# Designing an antibody Fv against the toxin HicA

The target is the bacterial toxin HicA: MSIEDAIRSLRSNPKGIRFSELVTICDLFFGTPRQSGTSHRVYRMPWPGDPRVNIQNDRGMAKAYQVRQVIRALGMLEDRLNDAT

The starting Fv, with each chain numbered sequentially: VH: DVQLQESGPSLVKPSQTLSLTCSVTGDPERIFALSWIRKFPGNRLEYMGYVAGLVIPKYNPSLKSRISITRDTSKNQYYLDLNSVTTEDTATYYCANLYLDYWGQGTLVTVSA VL: DIVLTQSPATLSVTPGNSVSLSCRASQSISNRLHWYQQKSHESPRLLIKYASTLESGIPSRFSGSGSGTDFTLSINSVETEDFGMYFCQQNFNKQVTFGGGTKLEIK

Every structure and effect described here is computed rather than measured, with outcomes drawn from comparisons between predicted interfaces.

## The target's C-terminal end and the loops around it

Trial 1 makes light-chain p.Lys94Arg in CDR-L3, where the lysine forms a backbone-to-backbone hydrogen bond with the target's terminal Thr85. The predicted effect is neutral, and the starting design remains the running best. Arginine keeps the bond and also reaches target Asn82, while heavy-chain Glu29 loses its packing against target Arg44. A main-chain bond can survive a change of side chain, which may explain the tolerance.

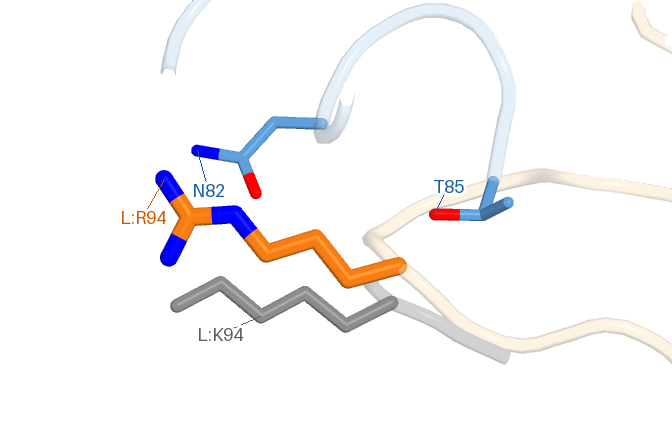
Light-chain p.Lys94Arg near target Asn82 and Thr85, with the old side chain gray, the new one orange and target residues blue. In every panel, a dashed line is a polar contact in that particular model; a bond that most other predictions lack is treated as absent in the text.

Trial 2 combines heavy-chain p.Phe32Met + p.Tyr50Trp + p.Tyr99Trp. Phe32 in CDR-H1 rests on target Pro46, Tyr50 in CDR-H2 on target Leu81 and Thr85, and Tyr99 in CDR-H3 on target Ala84. The variant scores below the running best. Its placement on the target is uncertain, so the tryptophans may be too bulky, but no single substitution can be blamed.

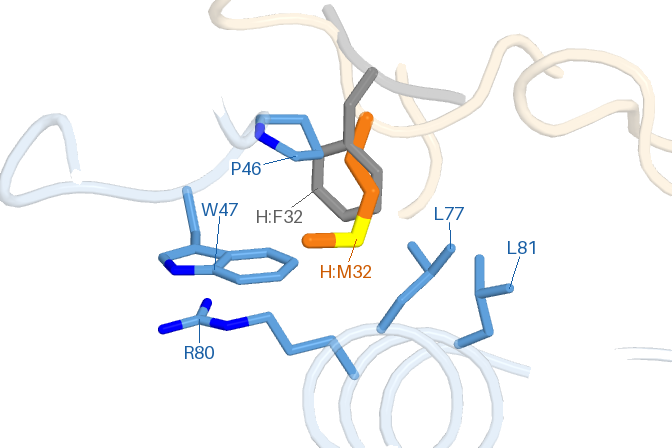
Heavy-chain p.Phe32Met with target Pro46, Trp47, Leu77, Arg80 and Leu81.

Trial 3 joins heavy-chain p.Gly53Leu + p.Leu98Glu with light-chain p.Gln95Lys. Gly53 only grazes target Phe29, Gln95 only grazes target Thr85, and Leu98 sits against target Leu81 and Ala84. The result is a large predicted loss. No reliable binding arrangement emerges. Putting a charged glutamate against nonpolar side chains is plausibly costly, although either accompanying change could also be responsible.

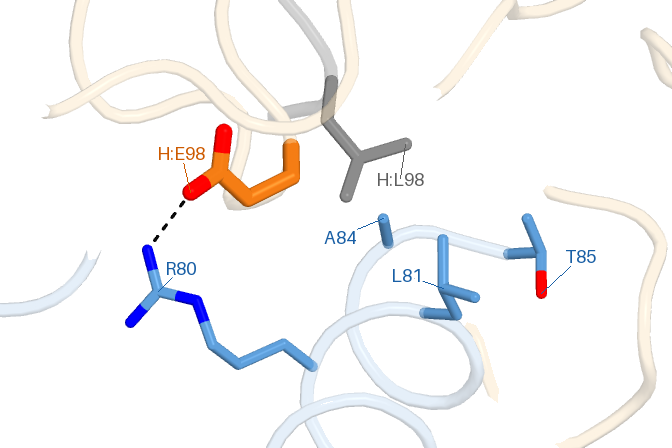
Heavy-chain p.Leu98Glu with target Arg80, Leu81, Ala84 and Thr85.

Trial 4 is light-chain p.Arg32Leu in CDR-L1. The arginine lies against target Asp83, forming a salt bridge with its side chain and a hydrogen bond to its backbone. Predicted binding is much weaker. The complex cannot be modelled with confidence, but a leucine side chain can supply neither polar interaction, which is the likely cause.

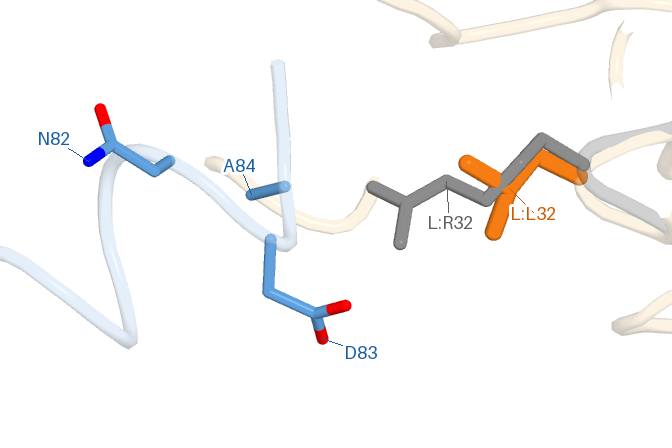
Light-chain p.Arg32Leu, overlaid on the earlier design's pose, with target Asn82, Asp83 and Ala84.

## Heavy-chain contacts with Leu81, Pro46 and Phe29

Trial 5 tests heavy-chain p.Leu98Phe, replacing the CDR-H3 leucine that meets target Leu81 and Ala84. It scores far below the running best. Again the pose is unreliable. Phenylalanine is hydrophobic too, so the site probably selects for shape as well: a flat, rigid ring may not fit where a branched side chain does.

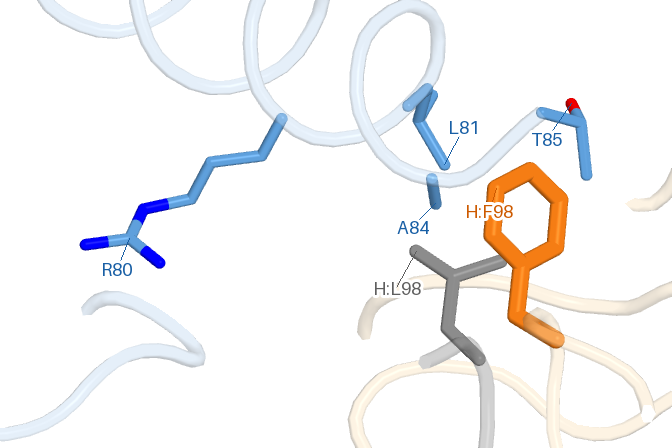
Heavy-chain p.Leu98Phe with target Arg80, Leu81, Ala84 and Thr85.

Trial 6, heavy-chain p.Tyr50Val, shortens the side chain covering target Leu81 and Thr85. Predicted binding is about the same, and the tyrosine stays. Valine hardly reaches either residue, but heavy-chain Lys58 gains a hydrogen bond to target Thr85 and heavy-chain Leu98 contacts target Arg80. The salt bridge to target Arg44 passes from heavy-chain Glu29 to heavy-chain Asp27. These adjustments may offset the missing ring.

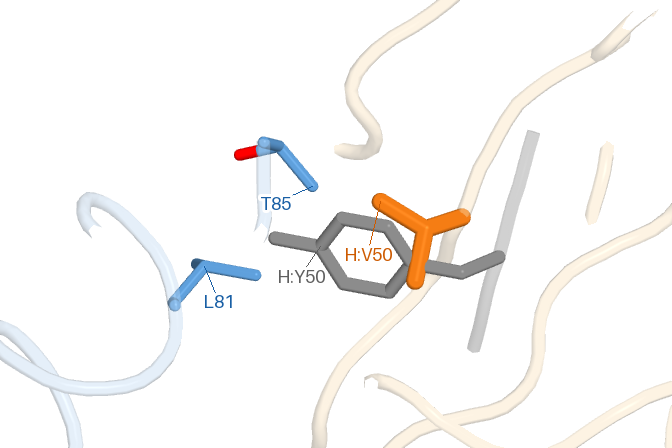
Heavy-chain p.Tyr50Val with target Leu81 and Thr85.

Trial 7 makes heavy-chain p.Phe32Ile, at the residue resting on target Pro46. This is a predicted gain, and the variant becomes the running best. Isoleucine keeps the proline contact, and heavy-chain Tyr99 gains a hydrogen bond to target Asp83. A smaller hydrophobic side chain may let the neighbouring CDR-H3 settle more favorably against the target's C-terminal helix.

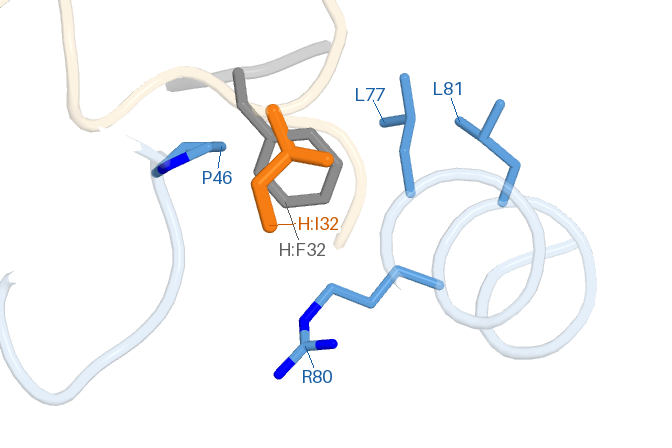
Heavy-chain p.Phe32Ile with target Pro46, Leu77, Arg80 and Leu81.

Trial 8 introduces heavy-chain p.Ile56Thr in CDR-H2, where isoleucine touches a hydrophobic patch of target Ile3, Phe29 and Leu81. The variant scores level with the running best and is not kept. Threonine only brushes the patch, suggesting that close packing from this position contributes less than it appears to.

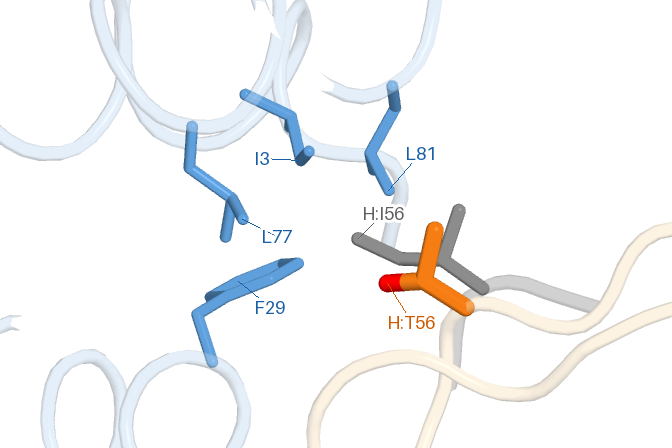
Heavy-chain p.Ile56Thr with target Ile3, Phe29, Leu77 and Leu81.

## Charged contacts and the CDR-H2 loop

Trial 9 combines heavy-chain p.Glu29Ile + p.Tyr99His with light-chain p.Lys94Ser. In the running best, Glu29 forms a salt bridge with target Arg34 and leans on target Arg44. Tyr99 bonds to target Asp83 and contacts Ala84, while Lys94 both touches and bonds to target Thr85. The predicted effect is strongly negative.

The new residues keep the Arg44 and Ala84 contacts and the backbone bond to Thr85. Gone are the salt bridge, the Asp83 bond and position 94's packing, along with the contact between heavy-chain Ile56 and target Leu81. The lost polar interactions are a plausible cause, though their shares cannot be separated.

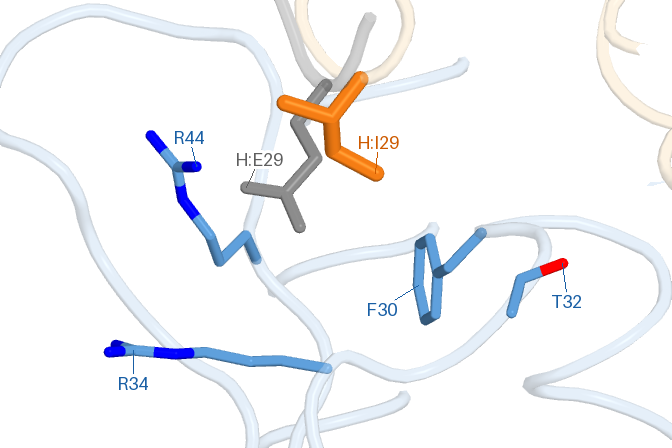
Heavy-chain p.Glu29Ile with target Phe30, Thr32, Arg34 and Arg44.

Trial 10 takes heavy-chain p.Gly53Leu on its own, at a CDR-H2 glycine that just skims target Leu28 and Phe29. It is expected to hurt binding greatly. Leucine does contact target Phe29 and Leu77, but heavy-chain Leu54 loses its backbone bond to target Leu28, heavy-chain Ile56 leaves target Leu81, and heavy-chain Tyr99 loses its bond to target Asp83. Glycine probably permits a close approach or loop shape that leucine prevents. This substitution could also account for much of the loss in trial 3.

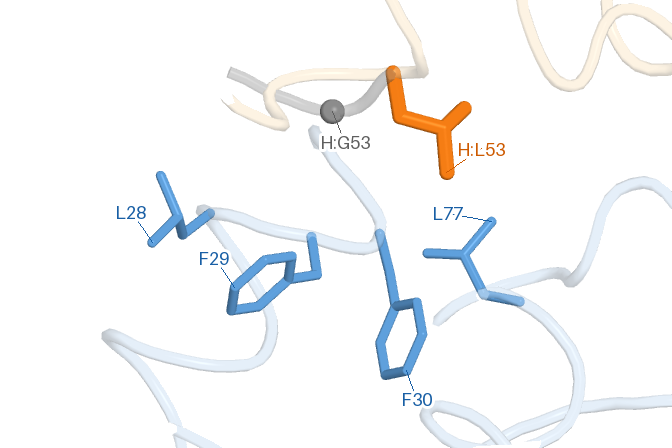
Heavy-chain p.Gly53Leu with target Leu28, Phe29, Phe30 and Leu77.

Trial 11 is light-chain p.Arg32Thr, replacing the arginine that holds target Asp83 by both side chain and backbone. The variant falls far below the running best. Threonine makes no lasting target contact. Light-chain Tyr50 and heavy-chain Tyr99 both lose their bonds to Asp83, the latter bonding to target Arg80 instead. With leucine and threonine both disfavored, arginine's reach and charge appear to organize this whole polar cluster.

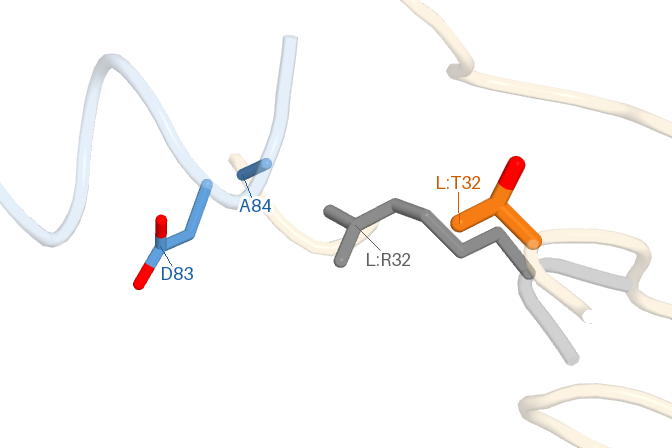
Light-chain p.Arg32Thr with target Asp83 and Ala84.

Trial 12 joins heavy-chain p.Ile56Thr + p.Pro57Lys with light-chain p.Lys94Arg. Ile56 covers target Ile3, Phe29 and Leu81, Pro57 has no consistent target contact, and Lys94 touches and bonds to target Thr85. Predicted binding is stronger, and all three substitutions pass into the new running best.

Thr56 sits lightly on the patch and Lys57 makes no stable contact. Arg94 adds target Asn82 to its Thr85 interactions, and heavy-chain Val55 gains a backbone bond to target Leu28. Removing proline may free CDR-H2 to form that bond. However, although the other two substitutions are neutral singly in earlier trials, p.Pro57Lys is never tested alone, so the credit belongs to the combination.

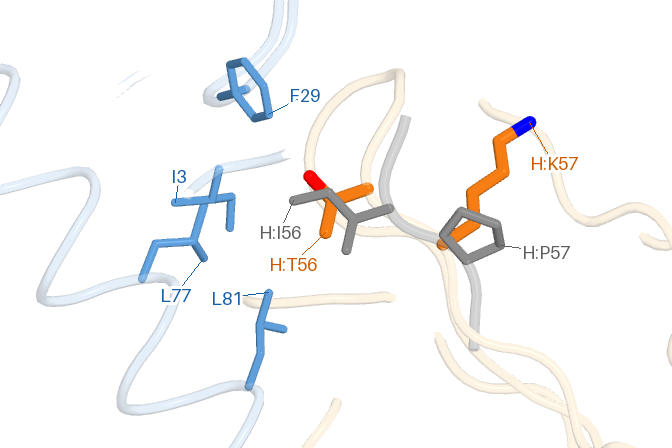
Heavy-chain p.Ile56Thr + p.Pro57Lys with target Ile3, Phe29, Leu77 and Leu81.

## CDR-H1 and the contacts along the C-terminal helix

Trial 13 makes heavy-chain p.Pro28Val at a CDR-H1 position with no regular hold on the target. There is no clear predicted change, so proline stays. Valine likewise makes no lasting contact. The backbone bond between heavy-chain Val55 and target Leu28 disappears without evident cost, a caution against explaining trial 12 by that bond alone.

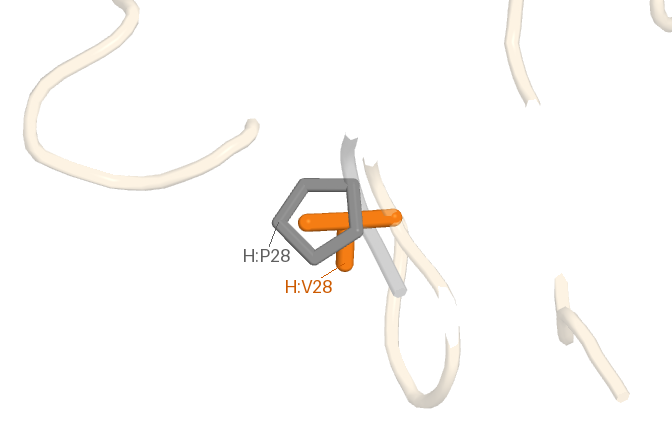
Heavy-chain p.Pro28Val, with no target residue close enough to be drawn.

Trial 14, heavy-chain p.Tyr99Phe, removes the hydroxyl from the tyrosine that bonds to target Asp83 and rests on Ala84. The predicted effect is negative. Phenylalanine lies against both residues but cannot donate the hydrogen bond. Because only the hydroxyl differs, this is good evidence that the bond matters.

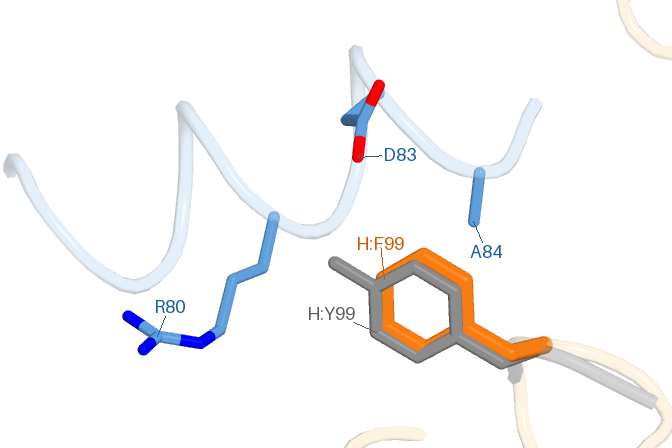
Heavy-chain p.Tyr99Phe with target Arg80, Asp83 and Ala84.

Trial 15 combines heavy-chain p.Ile31Leu + p.Ala52Val with light-chain p.Arg94Lys. Ile31 grazes target Pro46, Ala52 sits against target Leu81, and Arg94 engages target Asn82 and Thr85. A large predicted loss follows.

Leu31 drifts out of contact, Val52 touches target Leu77 as well as Leu81, and Lys94 keeps only its backbone bond. Light-chain Arg32 gains packing against target Asp83, but heavy-chain Val55 and Tyr99 lose their hydrogen bonds and light-chain Val96 leaves target Thr85. Crowding at position 52 is one possible cause, not isolated here.

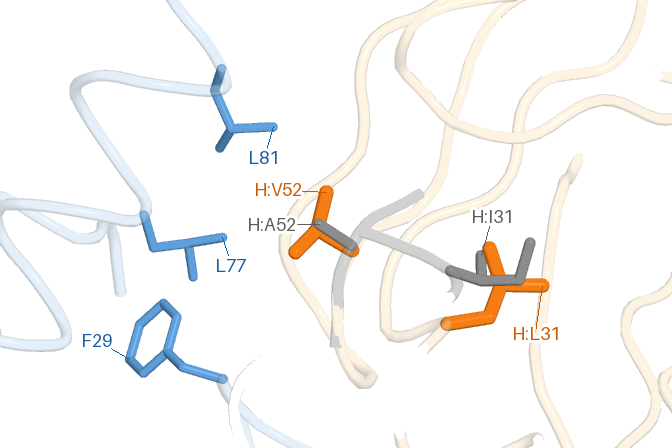
Heavy-chain p.Ala52Val + p.Ile31Leu with target Phe29, Leu77 and Leu81.

Trial 16 tests heavy-chain p.Ala52Leu alone, enlarging the CDR-H2 residue that faces target Leu81. Predicted binding is far weaker. Leucine reaches target Leu77 as well as Leu81, and light-chain Arg32 again packs against target Asp83, while heavy-chain Val55 loses its bond to target Leu28. As at position 53, extra hydrophobic contact comes with a worse result, probably because the added bulk displaces a closely fitted loop.

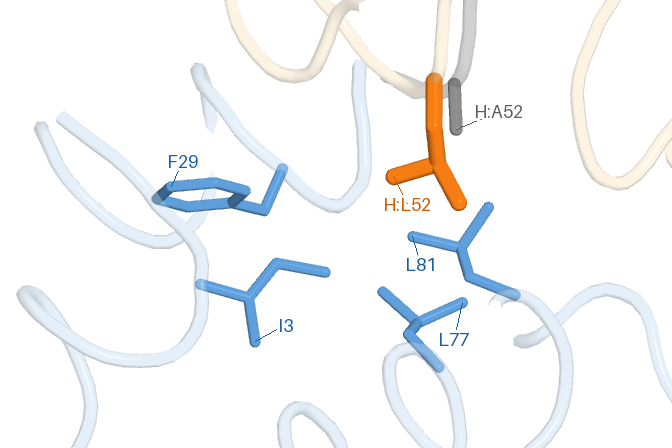
Heavy-chain p.Ala52Leu with target Ile3, Phe29, Leu77 and Leu81.

Trial 17 joins heavy-chain p.Tyr99Phe with light-chain p.Asn91Arg + p.Arg94Lys. Tyr99 bonds to target Asp83 and touches Ala84, and Arg94 engages target Asn82 and Thr85. Asn91 in CDR-L3 lies against target Ala84 and hydrogen-bonds to the backbone of Asp83 and Ala84. The variant scores well below the running best, a large drop, and its pose is uncertain. Since p.Tyr99Phe alone costs less, the light-chain changes probably add to the loss, perhaps because arginine is too long for the asparagine's site.

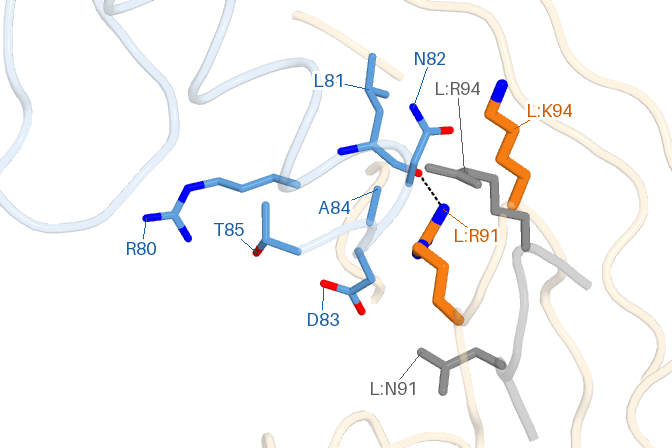
Light-chain p.Asn91Arg + p.Arg94Lys with target Arg80, Leu81, Asn82, Asp83, Ala84 and Thr85.

## The interface as a whole

The overall best is the design from trial 12, carrying heavy-chain p.Phe32Ile + p.Ile56Thr + p.Pro57Lys and light-chain p.Lys94Arg. It scores far above the starting design, and its interface is predicted with confidence.

Its sequence is: VH: DVQLQESGPSLVKPSQTLSLTCSVTGDPERIIALSWIRKFPGNRLEYMGYVAGLVTKKYNPSLKSRISITRDTSKNQYYLDLNSVTTEDTATYYCANLYLDYWGQGTLVTVSA VL: DIVLTQSPATLSVTPGNSVSLSCRASQSISNRLHWYQQKSHESPRLLIKYASTLESGIPSRFSGSGSGTDFTLSINSVETEDFGMYFCQQNFNRQVTFGGGTKLEIK

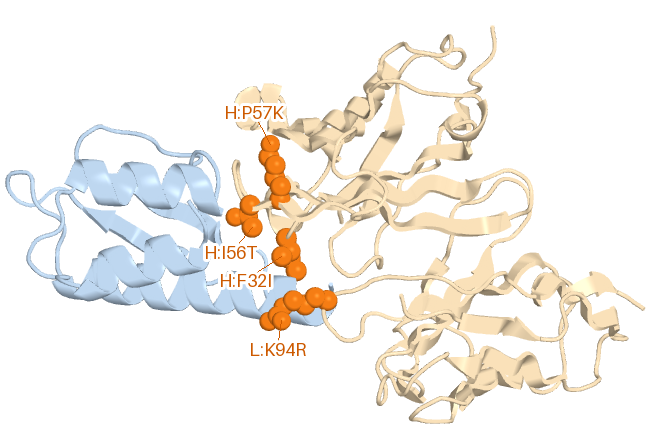
The whole final complex, with the target pale blue, the binder pale orange and side chains that differ from the start as orange spheres.

The predictions favor a binder that surrounds the target's C-terminal end with well-placed polar groups. Target Asp83 is central, calling for a long, positively charged arginine at light-chain 32 and a tyrosine hydroxyl at heavy-chain 99. Light-chain Tyr50 and Asn91 complete that network, while light-chain Arg94 and Val96 and heavy-chain Lys58 meet target Thr85, though their individual importance is less certain.

On the hydrophobic side, the predictions favor modest size: heavy-chain Leu98 and Ala52 against target Leu81, glycine at heavy-chain 53, and isoleucine at heavy-chain 32 against target Pro46. These accompany backbone bonds from heavy-chain Leu54 and Val55 to target Leu28, and a salt bridge from heavy-chain Glu29 to target Arg34. Heavy-chain positions 28, 50 and 56 tolerate some change. The substitutions to avoid, by these predictions, are those that add bulk at heavy-chain 52, 53 or 98 or take a polar partner away from target Asp83.